A tyrosine, offering both an aromatic ring and a hydroxyl group, sits in a largely helical site on the target, a tail assembly chaperone from Lactiplantibacillus plantarum. The binder is a nanobody. All structures and outcomes here come from evaluating computer-modelled interfaces, and none is measured.

Target sequence: MENLMIDGTTCTPKLNYAFANQVKKELSEKGRDGFDVLVDGLLDEDPDQIVNAYYYALAYFKRSQPSRDKVVEALEDTIFADDDKTNAAYSDIMQSLHADNFLARKLTSFVKGYNKIMDIMQKK

Starting nanobody: QVQLQESGGGLVQPGGSLRLSCAASGSSVLRSNMGWYRQPPGKQREWVATILFDFLIAYADSVKGRFAISRDNAKNTVYLQMNDLKPEDTAVYYCNAKKRGRNSWGQGTQVTVSS

The two are predicted to dock like this:
Amino acid sequence: MENLMIDGTTCTPKLNYAFANQVKKELSEKGRDGFDVLVDGLLDEDPDQIVNAYYYALAYFKRSQPSRDKVVEALEDTIFADDDKTNAAYSDIMQSLHADNFLARKLTSFVKGYNKIMDIMQKK
Amino acid sequence: QVQLQESGGGLVQPGGSLRLSCAASGSSVLRSNMGWYRQPPGKQREWVATILFDFLIAYADSVKGRFAISRDNAKNTVYLQMNDLKPEDTAVYYCNAKKRGRNSWGQGTQVTVSS
């Protein structure tokens, strides 16, 4: 994942416990864990999930966490300014999730659950 | 839409190896959820392996350590390397692509493991 420049500060994305906790708290839906919502959106190439990945990767800043709007502005100047960079960001974020041992296991569980749901729909 | 074509099936002795190929055409599936499924004689179709992007890989317990899924993005093709084949691996093998709530399936390739 790329560093963001926000208000003169270089912000380094970190996919740590603060990331995982804020994703769970803010992205969870009825019956769906927030991590699954994030990954499903990245697979569907939803740019809102690029924003969410970068925003929650700054959760370790705590009270000093840049706002979601500030993250959008930084991404509009960088990743979203280039179609090739936007398209690469989905894979880049997924690789970064996979590089962490804990999040890699959550990705494996997601894939198995997703395939199970899709196979049930196919039977109809 | 995407069209999938499997190849590489055949008759092999127990302990032997085969490499299945799944060529995709009509659209890019290079970073999609790609998988292999199989249907043994008289049984329901079962999941075998999945590759998502180029790195997120999962296997059914029955094939783990013996089968390897991979992809070649330049060829828009997914592979299943099957090693140490057993009679219970006998099935029609299907390639699958899952994207945005849609499943695409190939026509299948027969694998027969027999002494």

Numbering is sequential along each chain and follows no antibody scheme. The tyrosine is target Y114, and it initially touches K98 in the binder's CDR3. The starting nanobody is the first working design.

The first variant, T50Y/F55Y, alters CDR2, where T50 touches target V111 and hydrogen-bonds to N115, and F55 rests on target M94, Q95 and H98. Predicted affinity is about the same, and the swaps are not kept. Binder Y50 loses the N115 bond, while Y55 leaves M94 and bonds to the Q95 backbone, so gains and losses may cancel.

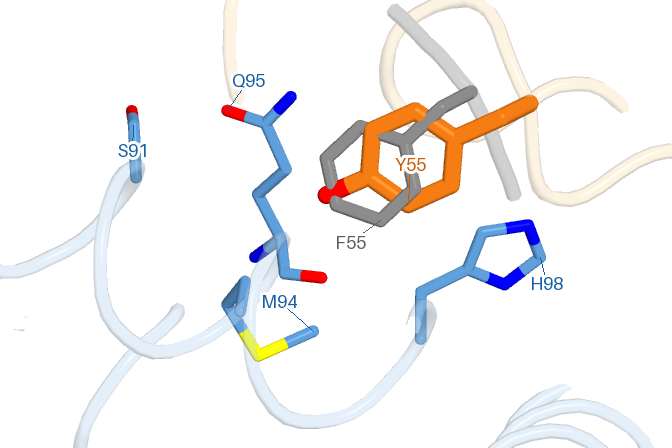
F55Y beside target M94, Q95 and H98, with the old side chain gray, the new one orange and target residues blue. In every panel, a dashed line is a polar contact in that particular model; only those that persist from model to model count as bonds in the text.

F53L/K98Y replaces binder F53, which contacts target L43, S91 and M94, and K98, which lies along target Y114, N115 and M118 and forms a salt bridge with D119. The variant comes out level in the prediction and is set aside. In a shifted pose, L53 retains L43 and M94, and Y98 retains Y114 and M118. The salt bridge appears dispensable, although new contacts from binder R31 and R100 may compensate.

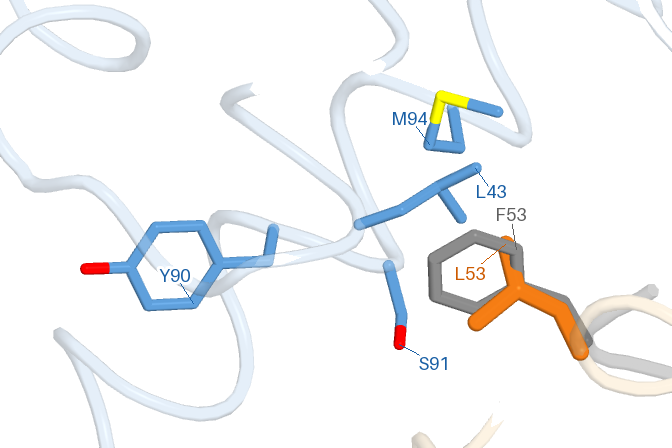
F53L with target L43, Y90, S91 and M94.

F53Q/K98L changes the same ring near target M94 and the same lysine paired with D119. It underperforms in silico. No reliable pose emerges, but polar glutamine plausibly suits the nonpolar L43 and M94 side chains poorly; the leucine could also contribute.

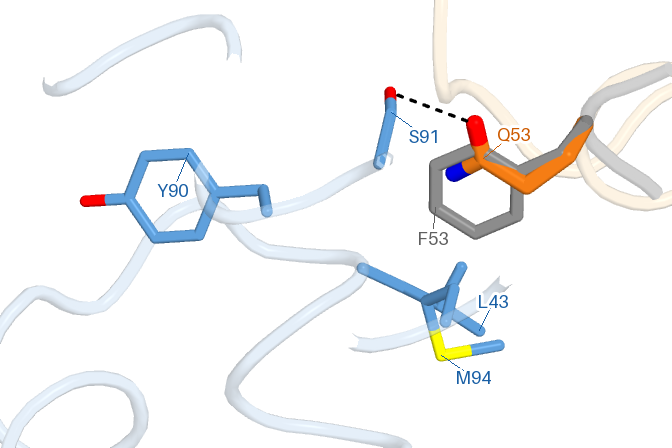
F53Q among target L43, Y90, S91 and M94.

L56R/K98Q swaps binder L56, seated against target L107 and V111, along with the lysine that reaches D119. Predicted affinity is far lower. The binding geometry is uncertain, though placing charged arginine against aliphatic side chains is probably costly, since they cannot replace the water it sheds.

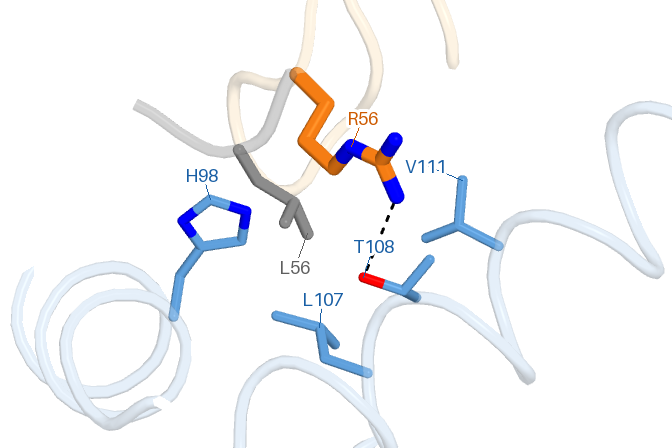
L56R near target H98, L107, T108 and V111.

R31E/L56R reverses the charge of binder R31, which only grazes target S91, and again replaces the leucine facing L107 and V111. The pair is expected to hurt greatly, and the model cannot place it with confidence. Arginine at 56 is the common suspect in this variant and the previous one, but neither tests it alone.

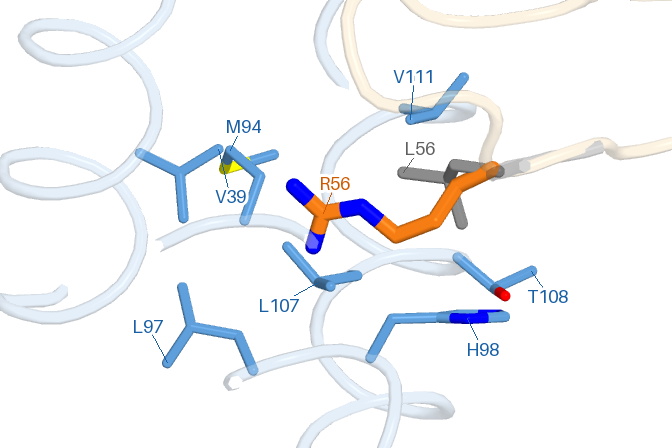
L56R, laid onto the earlier design's pose, with target residues including M94, H98, L107 and V111.

F53L/N103V combines a swap at the ring touching target L43, S91 and M94 with one at binder N103, which hydrogen-bonds to target Q122. Predicted affinity is essentially unchanged, so the working design stays. L53 holds on to M94, and V103 merely brushes M118 and Q122. This suggests that neither the ring nor the asparagine's bond is essential.

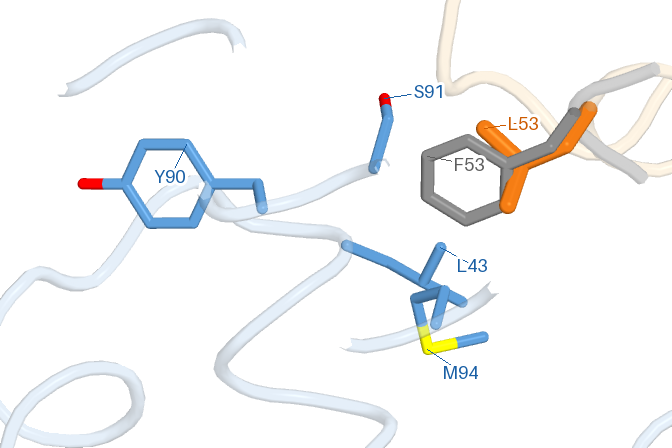
F53L in view of target L43, Y90, S91 and M94.

F55H/R102L replaces the binder's phenylalanine on target M94, Q95 and H98, and an arginine with only marginal contact to target M118. It comes out behind in the prediction, without a dependable pose. Histidine is smaller and more polar than phenylalanine and may cover this helix less well.

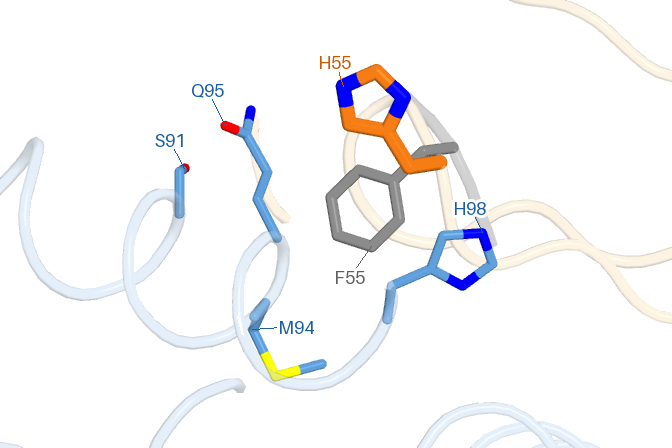
F55H against target S91, M94, Q95 and H98.

F53I/F55Y alters both CDR2 phenylalanines, which share target M94 as a partner. The combination is expected to hurt. Its contacts cannot be assigned reliably. Because Y55 appears in an earlier neutral variant, isoleucine, which branches close to the backbone, may fit position 53 less well than leucine, or the swaps may be incompatible.

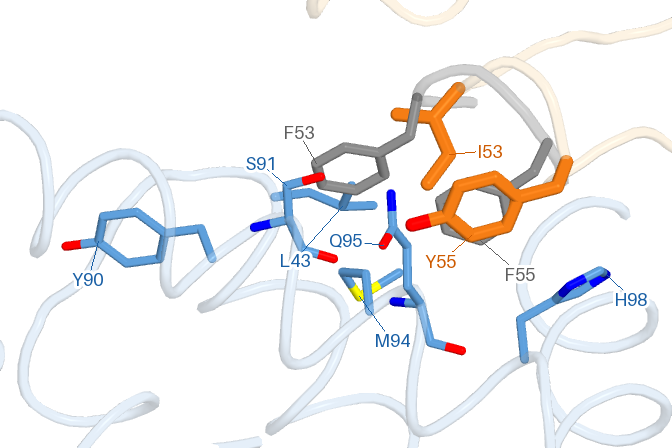
F53I and F55Y with target L43, Y90, S91, M94, Q95 and H98.

T50I/F55H exchanges the binder threonine bonded to target N115 and the ring lying on M94, Q95 and H98. Predicted affinity is lower, and the pose is unresolved. An isoleucine side chain cannot make the threonine's hydrogen bond, and histidine at 55 again accompanies a decline, so either could be responsible.

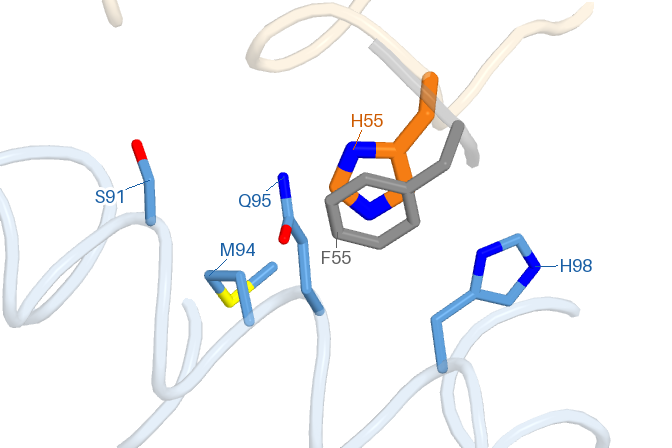
F55H alongside target S91, M94, Q95 and H98.

F55T/K98T puts threonine in place of that same ring and of the lysine spanning target Y114, N115, M118 and D119. The variant underperforms in silico, leaving the starting nanobody as the working design. There is no trustworthy structure, but short side chains probably cover less of the target at both places.

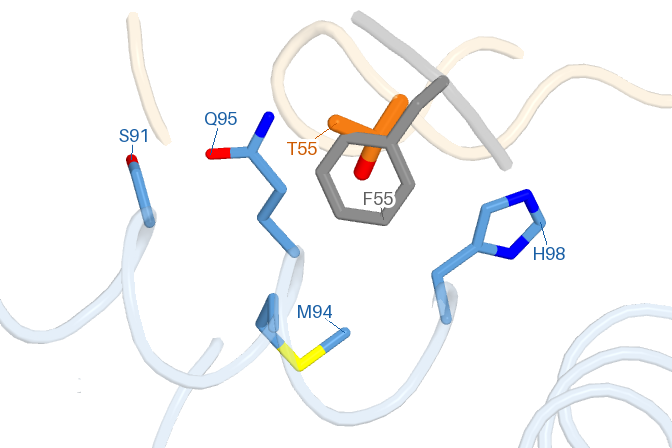
F55T next to target S91, M94, Q95 and H98.

R102V/N103Q edits CDR3, where R102 skims target M118 and N103 bonds to target Q122. The prediction shows little difference, and neither swap is carried forward. V102 remains peripheral, while the longer Q103 bonds to the M118 backbone. Binder W105 loses its bond to Q122, which may offset that gain.

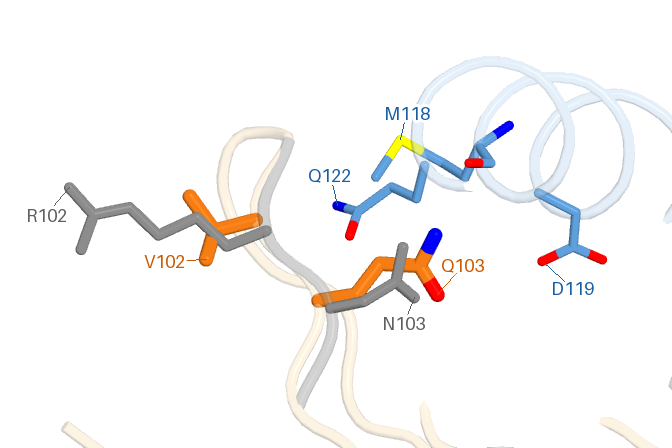
R102V and N103Q with target M118, D119 and Q122.

F53L/K98H returns to the ring on target L43, S91 and M94 and the lysine running past Y114 to D119. It comes out ahead in the prediction and becomes the working design. Binder H98 gives up the salt bridge but touches Y114 and M118 and hydrogen-bonds to Y114, which also gains a bond from binder N33. L53 contacts L43 and M94. The neutral F53L/K98Y differs only at 98, so histidine is favored over tyrosine there, perhaps because its compact polar ring fits better beside Y114.

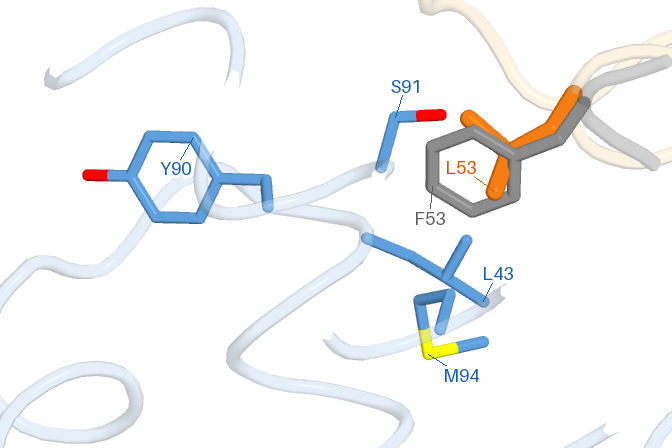
F53L facing target L43, Y90, S91 and M94.

On this background, F55I/L56V changes binder F55, on target M94, Q95 and H98, and L56, now against target H98 and L107. Predicted affinity is lower. I55 keeps the same partners, but V56 loses its side-chain packing and makes only a backbone hydrogen bond to target H98. Binder N33 also leaves Y114. Valine may be too short to reach L107, although the lost ring at 55 could matter too.

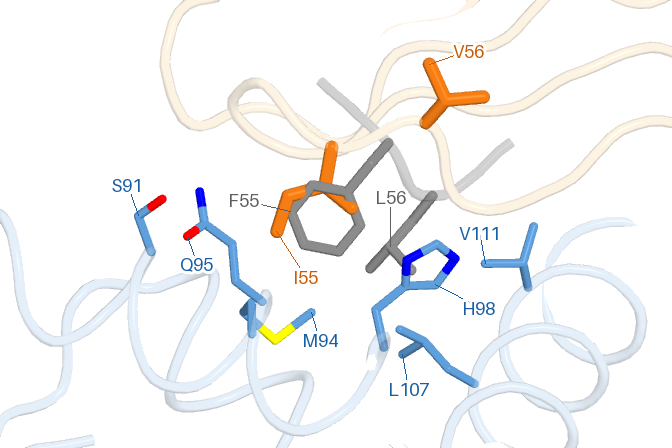
F55I and L56V with target S91, M94, Q95, H98, L107 and V111.

R31F/N33I alters CDR1, where R31 now forms a salt bridge with target E45 and N33 bonds to target Y114. The variant outperforms the working design in silico and replaces it. F31 lies against target L43, E45, Y90 and S91, and I33 stays in contact with Y114, though binder H98 loses its hydrogen bond to that tyrosine. Broader nonpolar packing seems to outweigh the lost polar interactions, with each swap's share unknown.

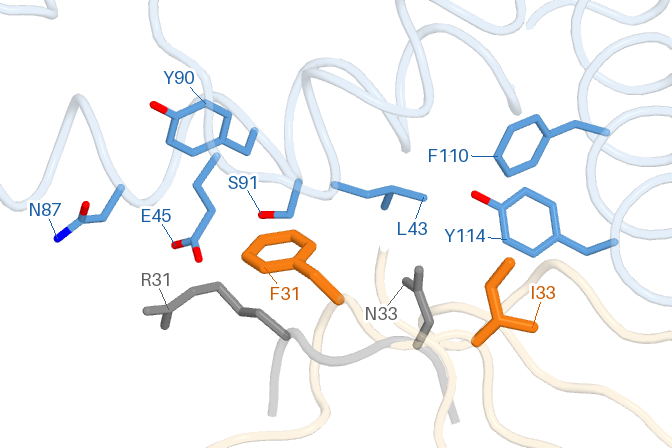
R31F and N33I among target L43, E45, N87, Y90, S91, F110 and Y114.

F31D/T50N replaces the new ring on target L43, E45, Y90 and S91, together with the threonine bonded to N115. It falls far behind in the prediction and yields no settled pose. Aspartate would remove the ring's packing and bring a negative charge near E45, a likely penalty, though N50 may add to it.

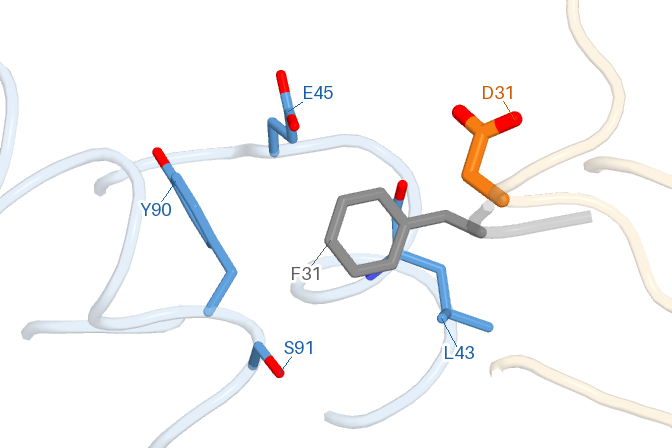
F31D beside target L43, E45, Y90 and S91.

L52I/A58S changes binder L52, which touches target L43, and A58, which scarcely reaches target N115. These swaps are expected to help greatly, and both join the working design. I52 keeps L43 and adds target F110, while S58 hydrogen-bonds to N115. Elsewhere, binder I33 reaches L43 and framework R45 bonds to target Q122. A reshaped aliphatic side chain and an added hydroxyl may together seat the nanobody more closely.

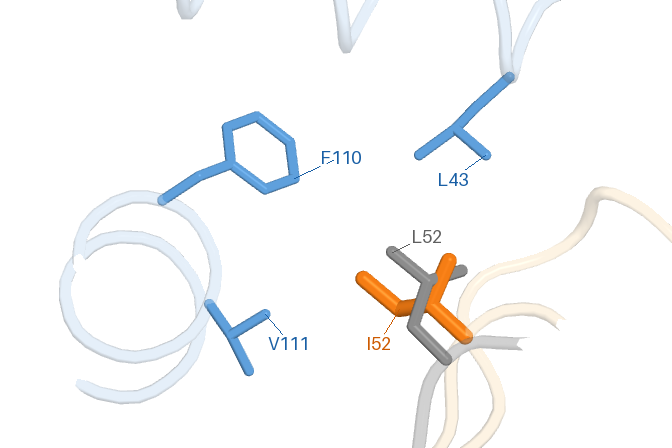
L52I with target L43, F110 and V111.

L53G/H98Y swaps binder L53, resting on target S91 and M94, and binder H98, resting on target Y114. Predicted affinity is far lower, and the variant is dropped. G53 makes no persistent contact, Y98 still touches Y114, and framework R45 and W47 lose their hydrogen bonds to target Q122 and D119. Removing the leucine side chain probably loosens CDR2, but the bulkier tyrosine may also disturb the fit.

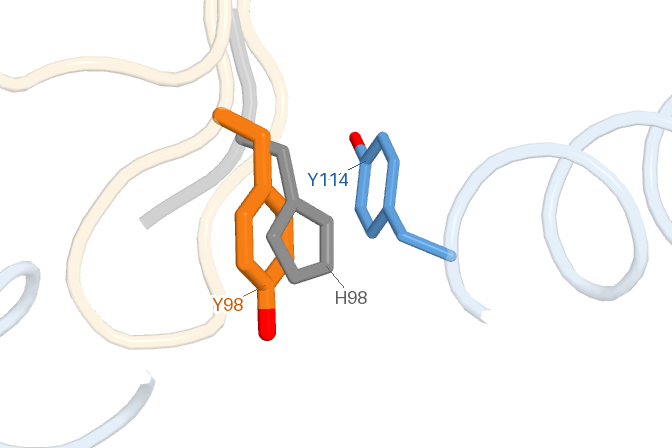
Binder H98Y next to target Y114.

The best design overall carries R31F/N33I/L52I/F53L/A58S/K98H. It comes out far ahead of the start in the prediction, with a confidently modelled interface.

Final nanobody: QVQLQESGGGLVQPGGSLRLSCAASGSSVLFSIMGWYRQPPGKQREWVATIILDFLISYADSVKGRFAISRDNAKNTVYLQMNDLKPEDTAVYYCNAHKRGRNSWGQGTQVTVSS

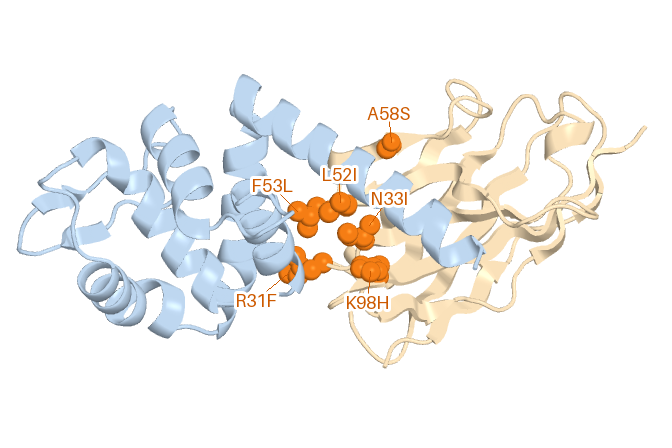
The whole final complex, with the target pale blue, the binder pale orange and side chains that differ from the start as orange spheres.

The predictions favor a mostly nonpolar face built from CDR1 and CDR2, although paired swaps leave most individual contributions inferred. In CDR1, that means an aromatic ring at 31 against target L43 and Y90, and isoleucine at 33 against L43 and Y114. In CDR2, it means isoleucine at 52 reaching target F110, leucine or phenylalanine at 53 on M94, phenylalanine or perhaps tyrosine at 55 by Q95 and H98, and leucine at 56 on L107 and V111.

Around this face, the favored design has small hydroxyl side chains at binder 50 and 58 bonding to target N115, and histidine at 98 beside target Y114. Binder K99 and R100 meet the target's acidic D44 and E45, while framework residues engage M118, D119 and Q122. Binder positions 102 and 103 appear more tolerant, and the salt bridges from 31 and 98 need not be preserved. The predictions argue against acidic residues at 31, glutamine, glycine and possibly isoleucine at 53, smaller side chains at 55, and a charged or shortened side chain at 56.